A phenylalanine lies on a strand of the target, flanked by small hydrophobic side chains, with an arginine two residues along. This patch belongs to an Aeromonas FimD/PapC C-terminal domain-containing protein, and the binder is a nanobody. Every structure and outcome here is a computed prediction, with no experiment behind it.

Target sequence: MVAPRRGAIVKLAYETHVGQPLLLKALRQDGSAPPFGAEVVDGRGDAVAVVGQGGLIFVRGEQGTLHVQWGNEGDERCRLDYRVPRSDPAMPYQQVAARCLTPGASS

Starting nanobody: QVQLQESGGGLVQAGGSLRLSCAASGSISSDAVIGWYRQAPGKQRELVAVIYVGLTSYADSVKGRFTISRDNAKNTVYLQMDSLRPEDTAVYYCNAIDQDGNIHTYWGQGTQVTVSS

Modelled complex:
């Protein structure tokens, strides 16, 4: 019933919504990774990360939708939805696998 | 507002080495995504190396020859380039994506690396 009134609640909510450093392993429909250097943008269109080797995306967050793109064609982009299950304070980052889907590619 | 300044470029013989530096004029989070890109004449800018919380990743064309590192105390990121080849000739840019509640993207102005045969 009693909640902390000072900035502790705001700080915890802020850190929870900002999330922990993540290492997202992006997997396309065929099991391959998006290309190294592909741009990663959020729902606002802001560049938030880049794809590293093996499809690894270095980003901070807790859940959301990312758009991975490496060209202007529809098959040169994919949508990645992710959710961080639970932060582990003993780990410097969370590693999460996530599907990166191109609409119409396998439907 | 943070500014990134590259230095350390120049002319070097094939097989030689250079160390590029990217100094930030302000605070960048220790978990910012920092990378080196390069652009050769007539080509698209390409990612060369990226560092994030001590984890590194490299383009296949430079793997084993280039090393990215970060010194948080000096607010500086480095690209050690060994066994340089003429194909490495490009303008090298550093980039930082810093998420401090909002997303801040910074680019340096670039430093020329020229590798002669």
């Amino acid at each position: 019933m009693v909640a902390p009134r000072r900035g502790a609640i705001v700080k915890l909510a802020y850190e929870t919504h900002v999330g922990q450093p993540l290492l997202l392993k992006a997997l396309r429909q065929d099991g391959s990774a998006p290309p190294f250097g592909a741009e990663v943008v959020d729902g606002r269109g802001d560049a938030v990360a880049v794809v590293g080797q093996g499809g690894l995306i270095f980003v901070r967050g807790e859940q959301g939708t990312l758009h991975v793109q490496w060209g202007n064609e529809g098959d040169e982009r994919c949508r990645l939805d992710y959710r961080v299950p639970r932060s582990d304070p003993a780990m410097p980052y969370q590693q999460v696998a996530a599907r990166c889907l191109t609409p119409g590619a396998s439907s | 507002q943070v500014q990134l300044q590259e230095s350390g470029g120049g002319l070097v013989q094939a097989g030689g080495s250079l160390r590029l530096s990217c100094a930030a004029s302000g605070s960048i989070s220790s978990d910012a995504v920092i990378g080196w890109y390069r652009q050769a004449p007539g080509k698209q800018r390409e990612l060369v190396a990226v560092i994030y919380v001590g984890l590194t990743s490299y383009a296949d064309s430079v793997k084993g020859r280039f090393t990215i590192s970060r010194d948080n105390a000096k607010n500086t990121v480095y690209l050690q380039m060994d066994s340089l080849r003429p194909e490495d000739t490009a303008v090298y840019y550093c980039n930082a994506i810093d998420q401090d509640g909002n997303i801040h993207t910074y680019w340096g102005q670039g430093t020329q690396v020229t590798v002669s045969s």

Numbering is sequential along each chain and follows no antibody scheme. Replacements are always in the binder.

## Mutant 1: position 33

Isoleucine goes in place of Val33, a CDR1 residue resting against target Phe58. The mutant is predicted to bind much more tightly and becomes the running best. The pose shifts, and Ile33 touches target Ala49 as well as Phe58, while binder Val53 also meets that ring. The extra carbon probably fills a hydrophobic gap.

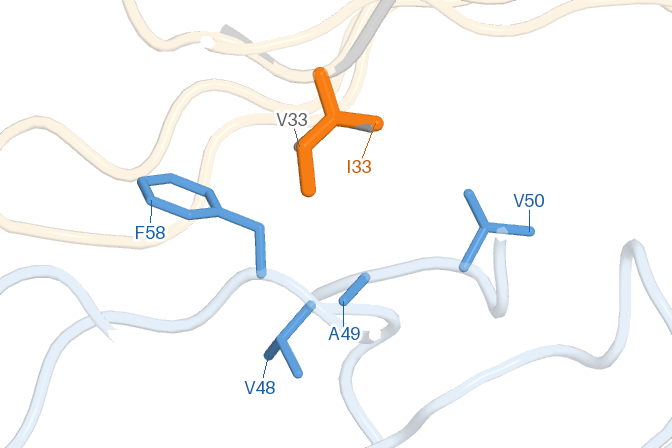
Isoleucine (orange) in place of Val33 (gray), with target Val48, Ala49, Val50 and Phe58 (blue). Here and below, any dashes link polar atoms that lie close in one sampled model; the text goes by what most predictions agree on, which may be fewer bonds.

## Mutant 2: position 33

Next comes leucine in place of Ile33, which touches target Ala49 and Phe58. This is expected to hurt, so isoleucine stays. Leucine reaches the same partners, but binder Val53 loses target Phe58 and binder Ser57 loses some packing. Branching farther from the backbone may seat the neighboring CDR2 less well.

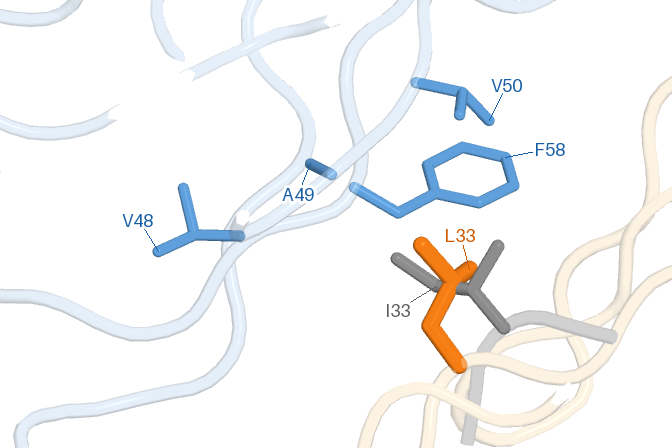
Leucine in place of Ile33, beside target Ala49 and Phe58.

## Mutant 3: position 57

Methionine goes in place of Ser57 in CDR2. The serine touches target Phe36, Gly52 and Gln53 and hydrogen-bonds to the Gln53 backbone. The replacement is predicted to be very damaging and is dropped. No reliable complex emerges, perhaps because methionine is too long and lacks serine's hydrogen-bonding group.

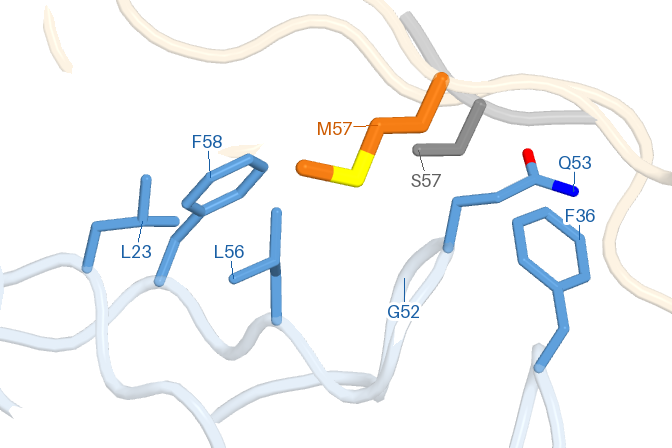
Methionine in place of Ser57, near target Phe36, Gly52 and Gln53.

## Mutant 4: position 56

This mutant has histidine in place of Thr56, a CDR2 residue with no lasting target contact. Predicted binding is essentially unchanged, and threonine is retained. Histidine finds no steady partner either, which probably explains the indifference.

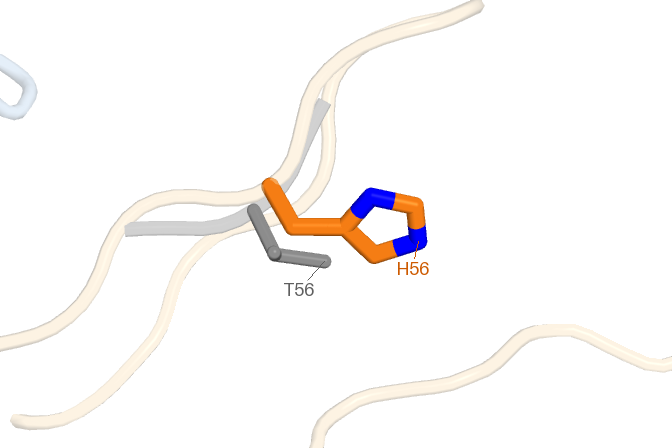
Histidine in place of Thr56, with no target residue near enough to draw.

## Mutant 5: positions 33 and 55

Leucine in place of Ile33 is paired with phenylalanine in place of CDR2's Leu55. Ile33 touches target Ala49 and Phe58, and Leu55 touches target Leu23. The pair is inferior by the score and is set aside. In a shifted pose, Phe55 adds target Phe58 and Tyr93, while binder Val53 and Ile97 lose contacts. Leu33 alone is already unfavorable, so the ring's own effect is unclear.

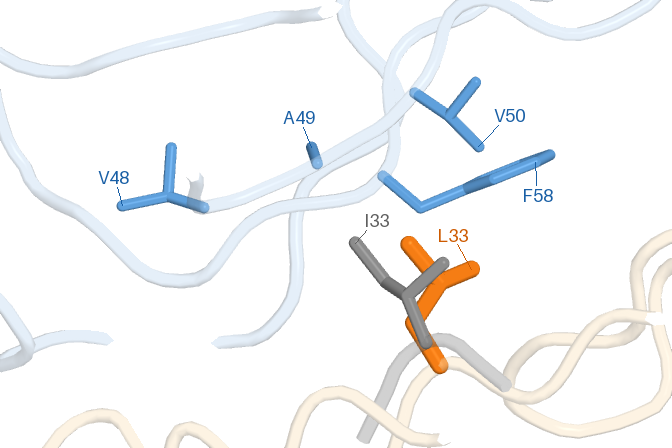
Leucine in place of Ile33, among target Val48, Ala49, Val50 and Phe58.

## Mutant 6: positions 30 and 57

Valine goes in place of Ser30, which has no steady partner from its place in CDR1, and aspartate in place of Ser57, which lies against target Phe36, Gly52 and Gln53. The combination is predicted to be advantageous, and both replacements join the running best.

Val30 makes no steady contact. Asp57 keeps serine's contacts, including the hydrogen bond to the target Gln53 backbone. Binder Tyr58 regains a backbone hydrogen bond to target Gln53, and binder Thr105 forms one to the backbone of target Ala47. A short polar residue seems to suit position 57, though neither replacement can be credited separately.

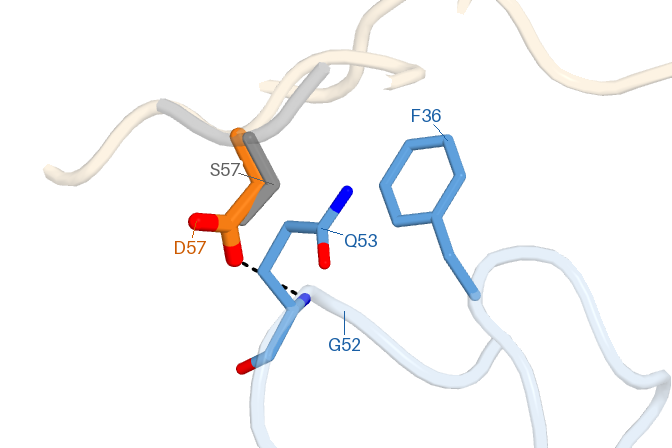
Aspartate in place of Ser57, beside target Phe36, Gly52 and Gln53.

## Mutant 7: positions 31 and 99

Glutamine goes in place of Asp31 in CDR1, and phenylalanine in place of Gln99 in CDR3. Asp31 touches target Phe58 and forms a salt bridge with Arg60. Gln99 touches target Val59 and hydrogen-bonds to the backbone of Val48, Phe58 and Arg60.

The mutant is predicted to bind far more weakly and is discarded. Its placement is uncertain. A charge and a hydrogen-bonding amide vanish together, and either loss could be responsible.

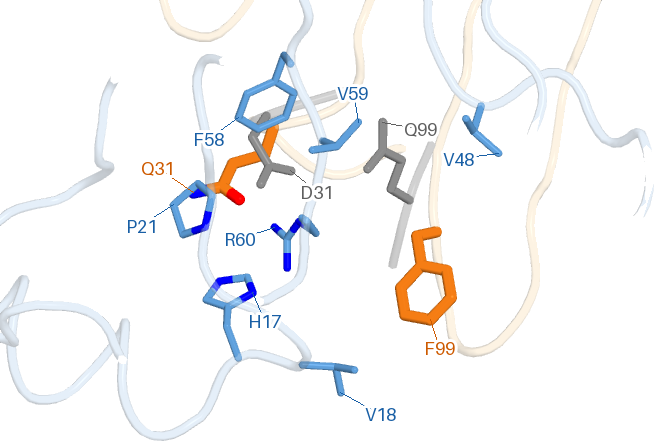
Phenylalanine in place of Gln99 and glutamine in place of Asp31, laid onto the earlier pose near target Val48, Phe58, Val59 and Arg60.

## Mutant 8: positions 33 and 58

Leucine in place of Ile33, the partner of target Ala49 and Phe58, now accompanies tryptophan in place of binder Tyr58, whose backbone bonds to target Gln53. By the score this is far inferior, and neither is kept.

Both positions preserve their contacts, but binder Asp31 and Val53 lose target Phe58, and binder Ile97 loses target Ala49. Tryptophan may compound leucine's cost, but it is never tested alone.

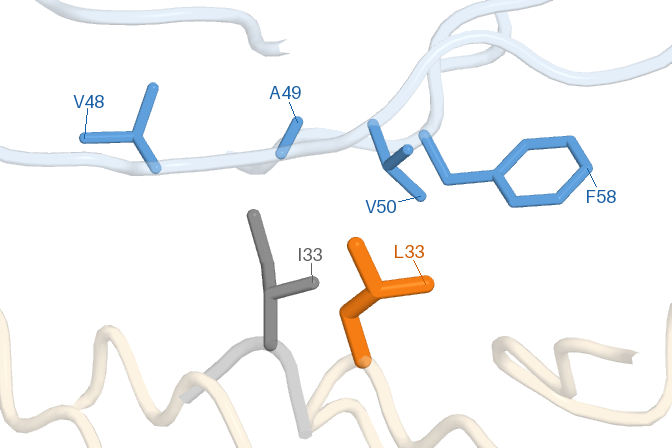
Leucine in place of Ile33, facing target Ala49 and Phe58.

## Mutant 9: position 57

Leucine goes in place of Asp57, which sits against target Phe36, Gly52 and Gln53 and bonds to the Gln53 backbone. This is expected to hurt badly, so aspartate remains. The binder finds no dependable orientation. Together with methionine, this suggests that the spot needs a compact hydrogen-bonding side chain.

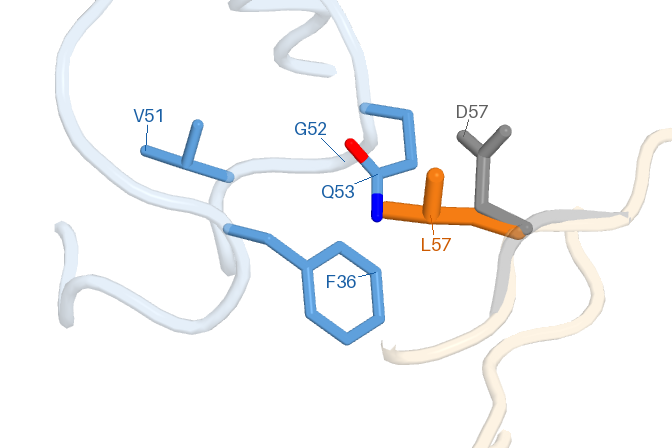
Leucine in place of Asp57, laid onto the earlier pose near target Phe36, Gly52 and Gln53.

## Mutant 10: positions 59 and 97

Valine goes in place of CDR2's Ala59, which touches target Phe36, and tryptophan in place of CDR3's Ile97, which touches target Val48 and Ala49. The prediction is for much weaker binding, and both are dropped. No trustworthy complex results. Either larger side chain might crowd an existing contact.

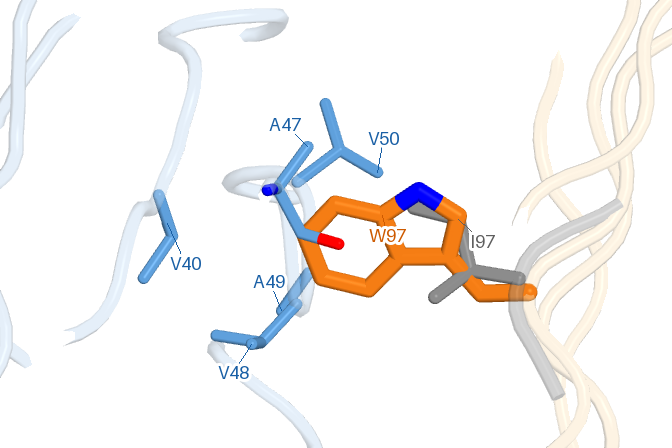
Tryptophan in place of Ile97, laid onto the earlier pose near target Val48 and Ala49.

## Mutant 11: position 31

Glutamine in place of Asp31, the partner of target Phe58 and Arg60, is now tested alone. It is predicted to be highly damaging and is not kept. The pose is again unresolved, plausibly because a neutral amide cannot form the salt bridge. This replacement could account for mutant 7 by itself, leaving Phe99's effect unknown.

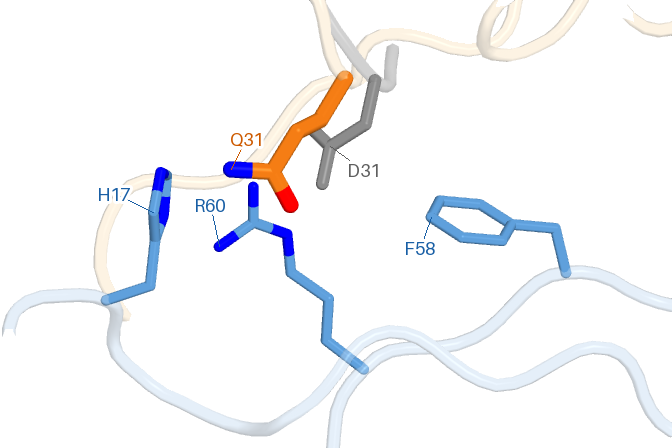
Glutamine in place of Asp31, laid onto the earlier pose near target Phe58 and Arg60.

## Mutant 12: position 31

Glutamate goes in place of Asp31, which pairs with target Arg60 and touches Phe58. The mutant is predicted to bind much more weakly, and aspartate stays. Glu31 keeps the salt bridge but leaves target Phe58, as does binder Val53, and binder Tyr52 loses target Leu23. Charge alone appears insufficient, as the longer side chain may disturb nearby packing.

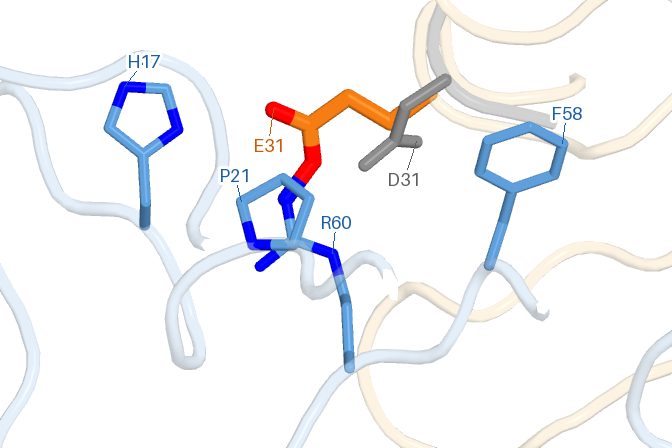
Glutamate in place of Asp31, near target Phe58 and Arg60.

## Mutant 13: position 103

Phenylalanine goes in place of Ile103, a CDR3 residue leaning on target Val48. The replacement is expected to hurt and is left behind. The ring still touches Val48 and gains no partner, while binder Tyr52 loses target Leu23. These contacts offer little explanation.

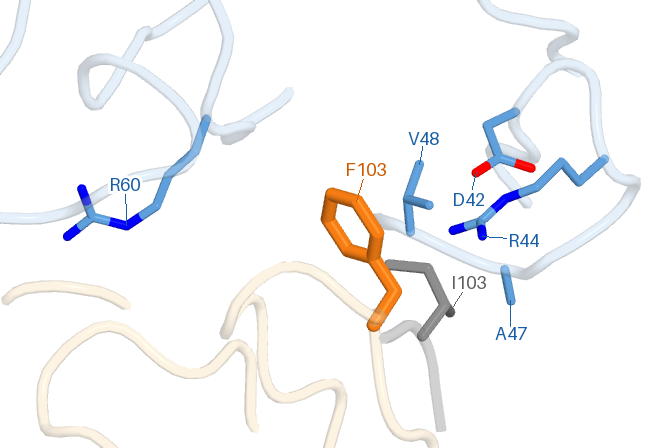
Phenylalanine in place of Ile103, near target Ala47, Val48 and Arg60.

## Mutant 14: position 31

Here isoleucine stands in place of Asp31, the contact for target Phe58 and Arg60. The result is far inferior by the score and is discarded. No convincing arrangement is found. A hydrophobic side chain apparently cannot substitute for a short acid beside the arginine.

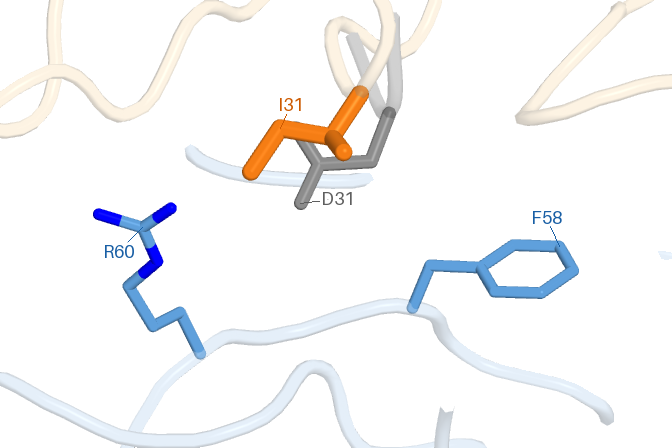
Isoleucine in place of Asp31, laid onto the earlier pose near target Phe58 and Arg60.

## Mutant 15: position 52

Histidine goes in place of Tyr52, a CDR2 residue spanning target Leu23 and Phe58. Much weaker binding is predicted, so tyrosine stays. His52 keeps target Phe58 and trades Leu23 for Tyr93, while binder Asp31 and Val53 lose that phenylalanine. The smaller, more polar ring probably covers this hydrophobic patch less well.

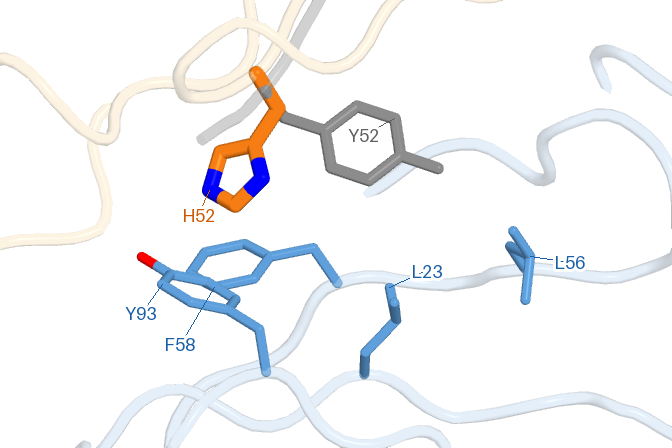
Histidine in place of Tyr52, among target Leu23, Leu56, Phe58 and Tyr93.

## Mutant 16: position 53

Glycine goes in place of Val53, a CDR2 residue touching target Phe58. The mutant is predicted to bind more tightly and becomes the running best. Gly53 only grazes target Leu23, Phe58 and Tyr93. Binder Tyr52, however, gains target Gly52 and Leu56, while binder Asp57 loses that glycine. Added room or backbone freedom may let the tyrosine settle in.

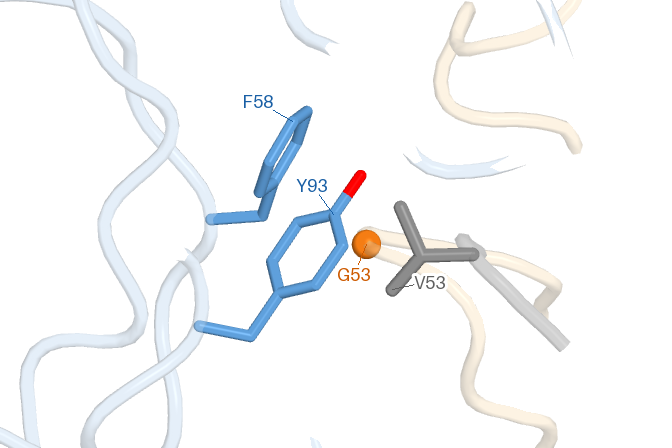
Glycine in place of Val53, near target Phe58 and Tyr93.

## The final design

The overall best is mutant 16, carrying Val30, Ile33, Gly53 and Asp57. It is predicted to bind much more tightly than the starting nanobody, with a confidently modelled interface.

Final nanobody: QVQLQESGGGLVQAGGSLRLSCAASGSISVDAIIGWYRQAPGKQRELVAVIYGGLTDYADSVKGRFTISRDNAKNTVYLQMDSLRPEDTAVYYCNAIDQDGNIHTYWGQGTQVTVSS

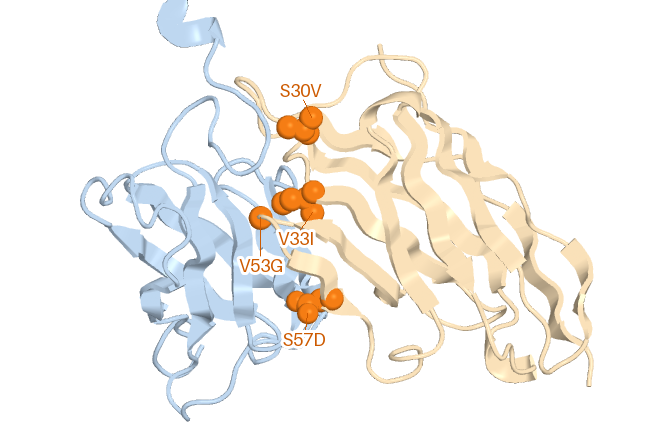
The final complex, with the target pale blue, the binder pale orange and side chains that differ from the start as orange spheres.

## What this target wants

The predictions favor close hydrophobic packing around target Phe58, supplied by isoleucine at binder position 33 and tyrosine at 52, with glycine next door at 53. At the polar edges they favor short side chains: aspartate at 31 for target Arg60, and aspartate or serine at 57 for the backbone of target Gln53.

Other modelled contacts complete the interface, though most are not tested singly. Binder Leu47, Val50 and Ala59 cover target Phe36, binder Leu55 meets target Leu23, and binder Ile97 and Ile103 meet target Val48. Binder Gln99 and Thr105 hydrogen-bond to the target backbone, and binder Tyr58 uses its own backbone to hold target Gln53.

The predictions disfavor lengthening or neutralizing binder Asp31, as well as leucine at 33, histidine at 52, long hydrophobic side chains at 57 and phenylalanine at 103. Larger residues at 55, 58, 59, 97 and 99 appear only in unfavorable pairs, so their individual effects remain open.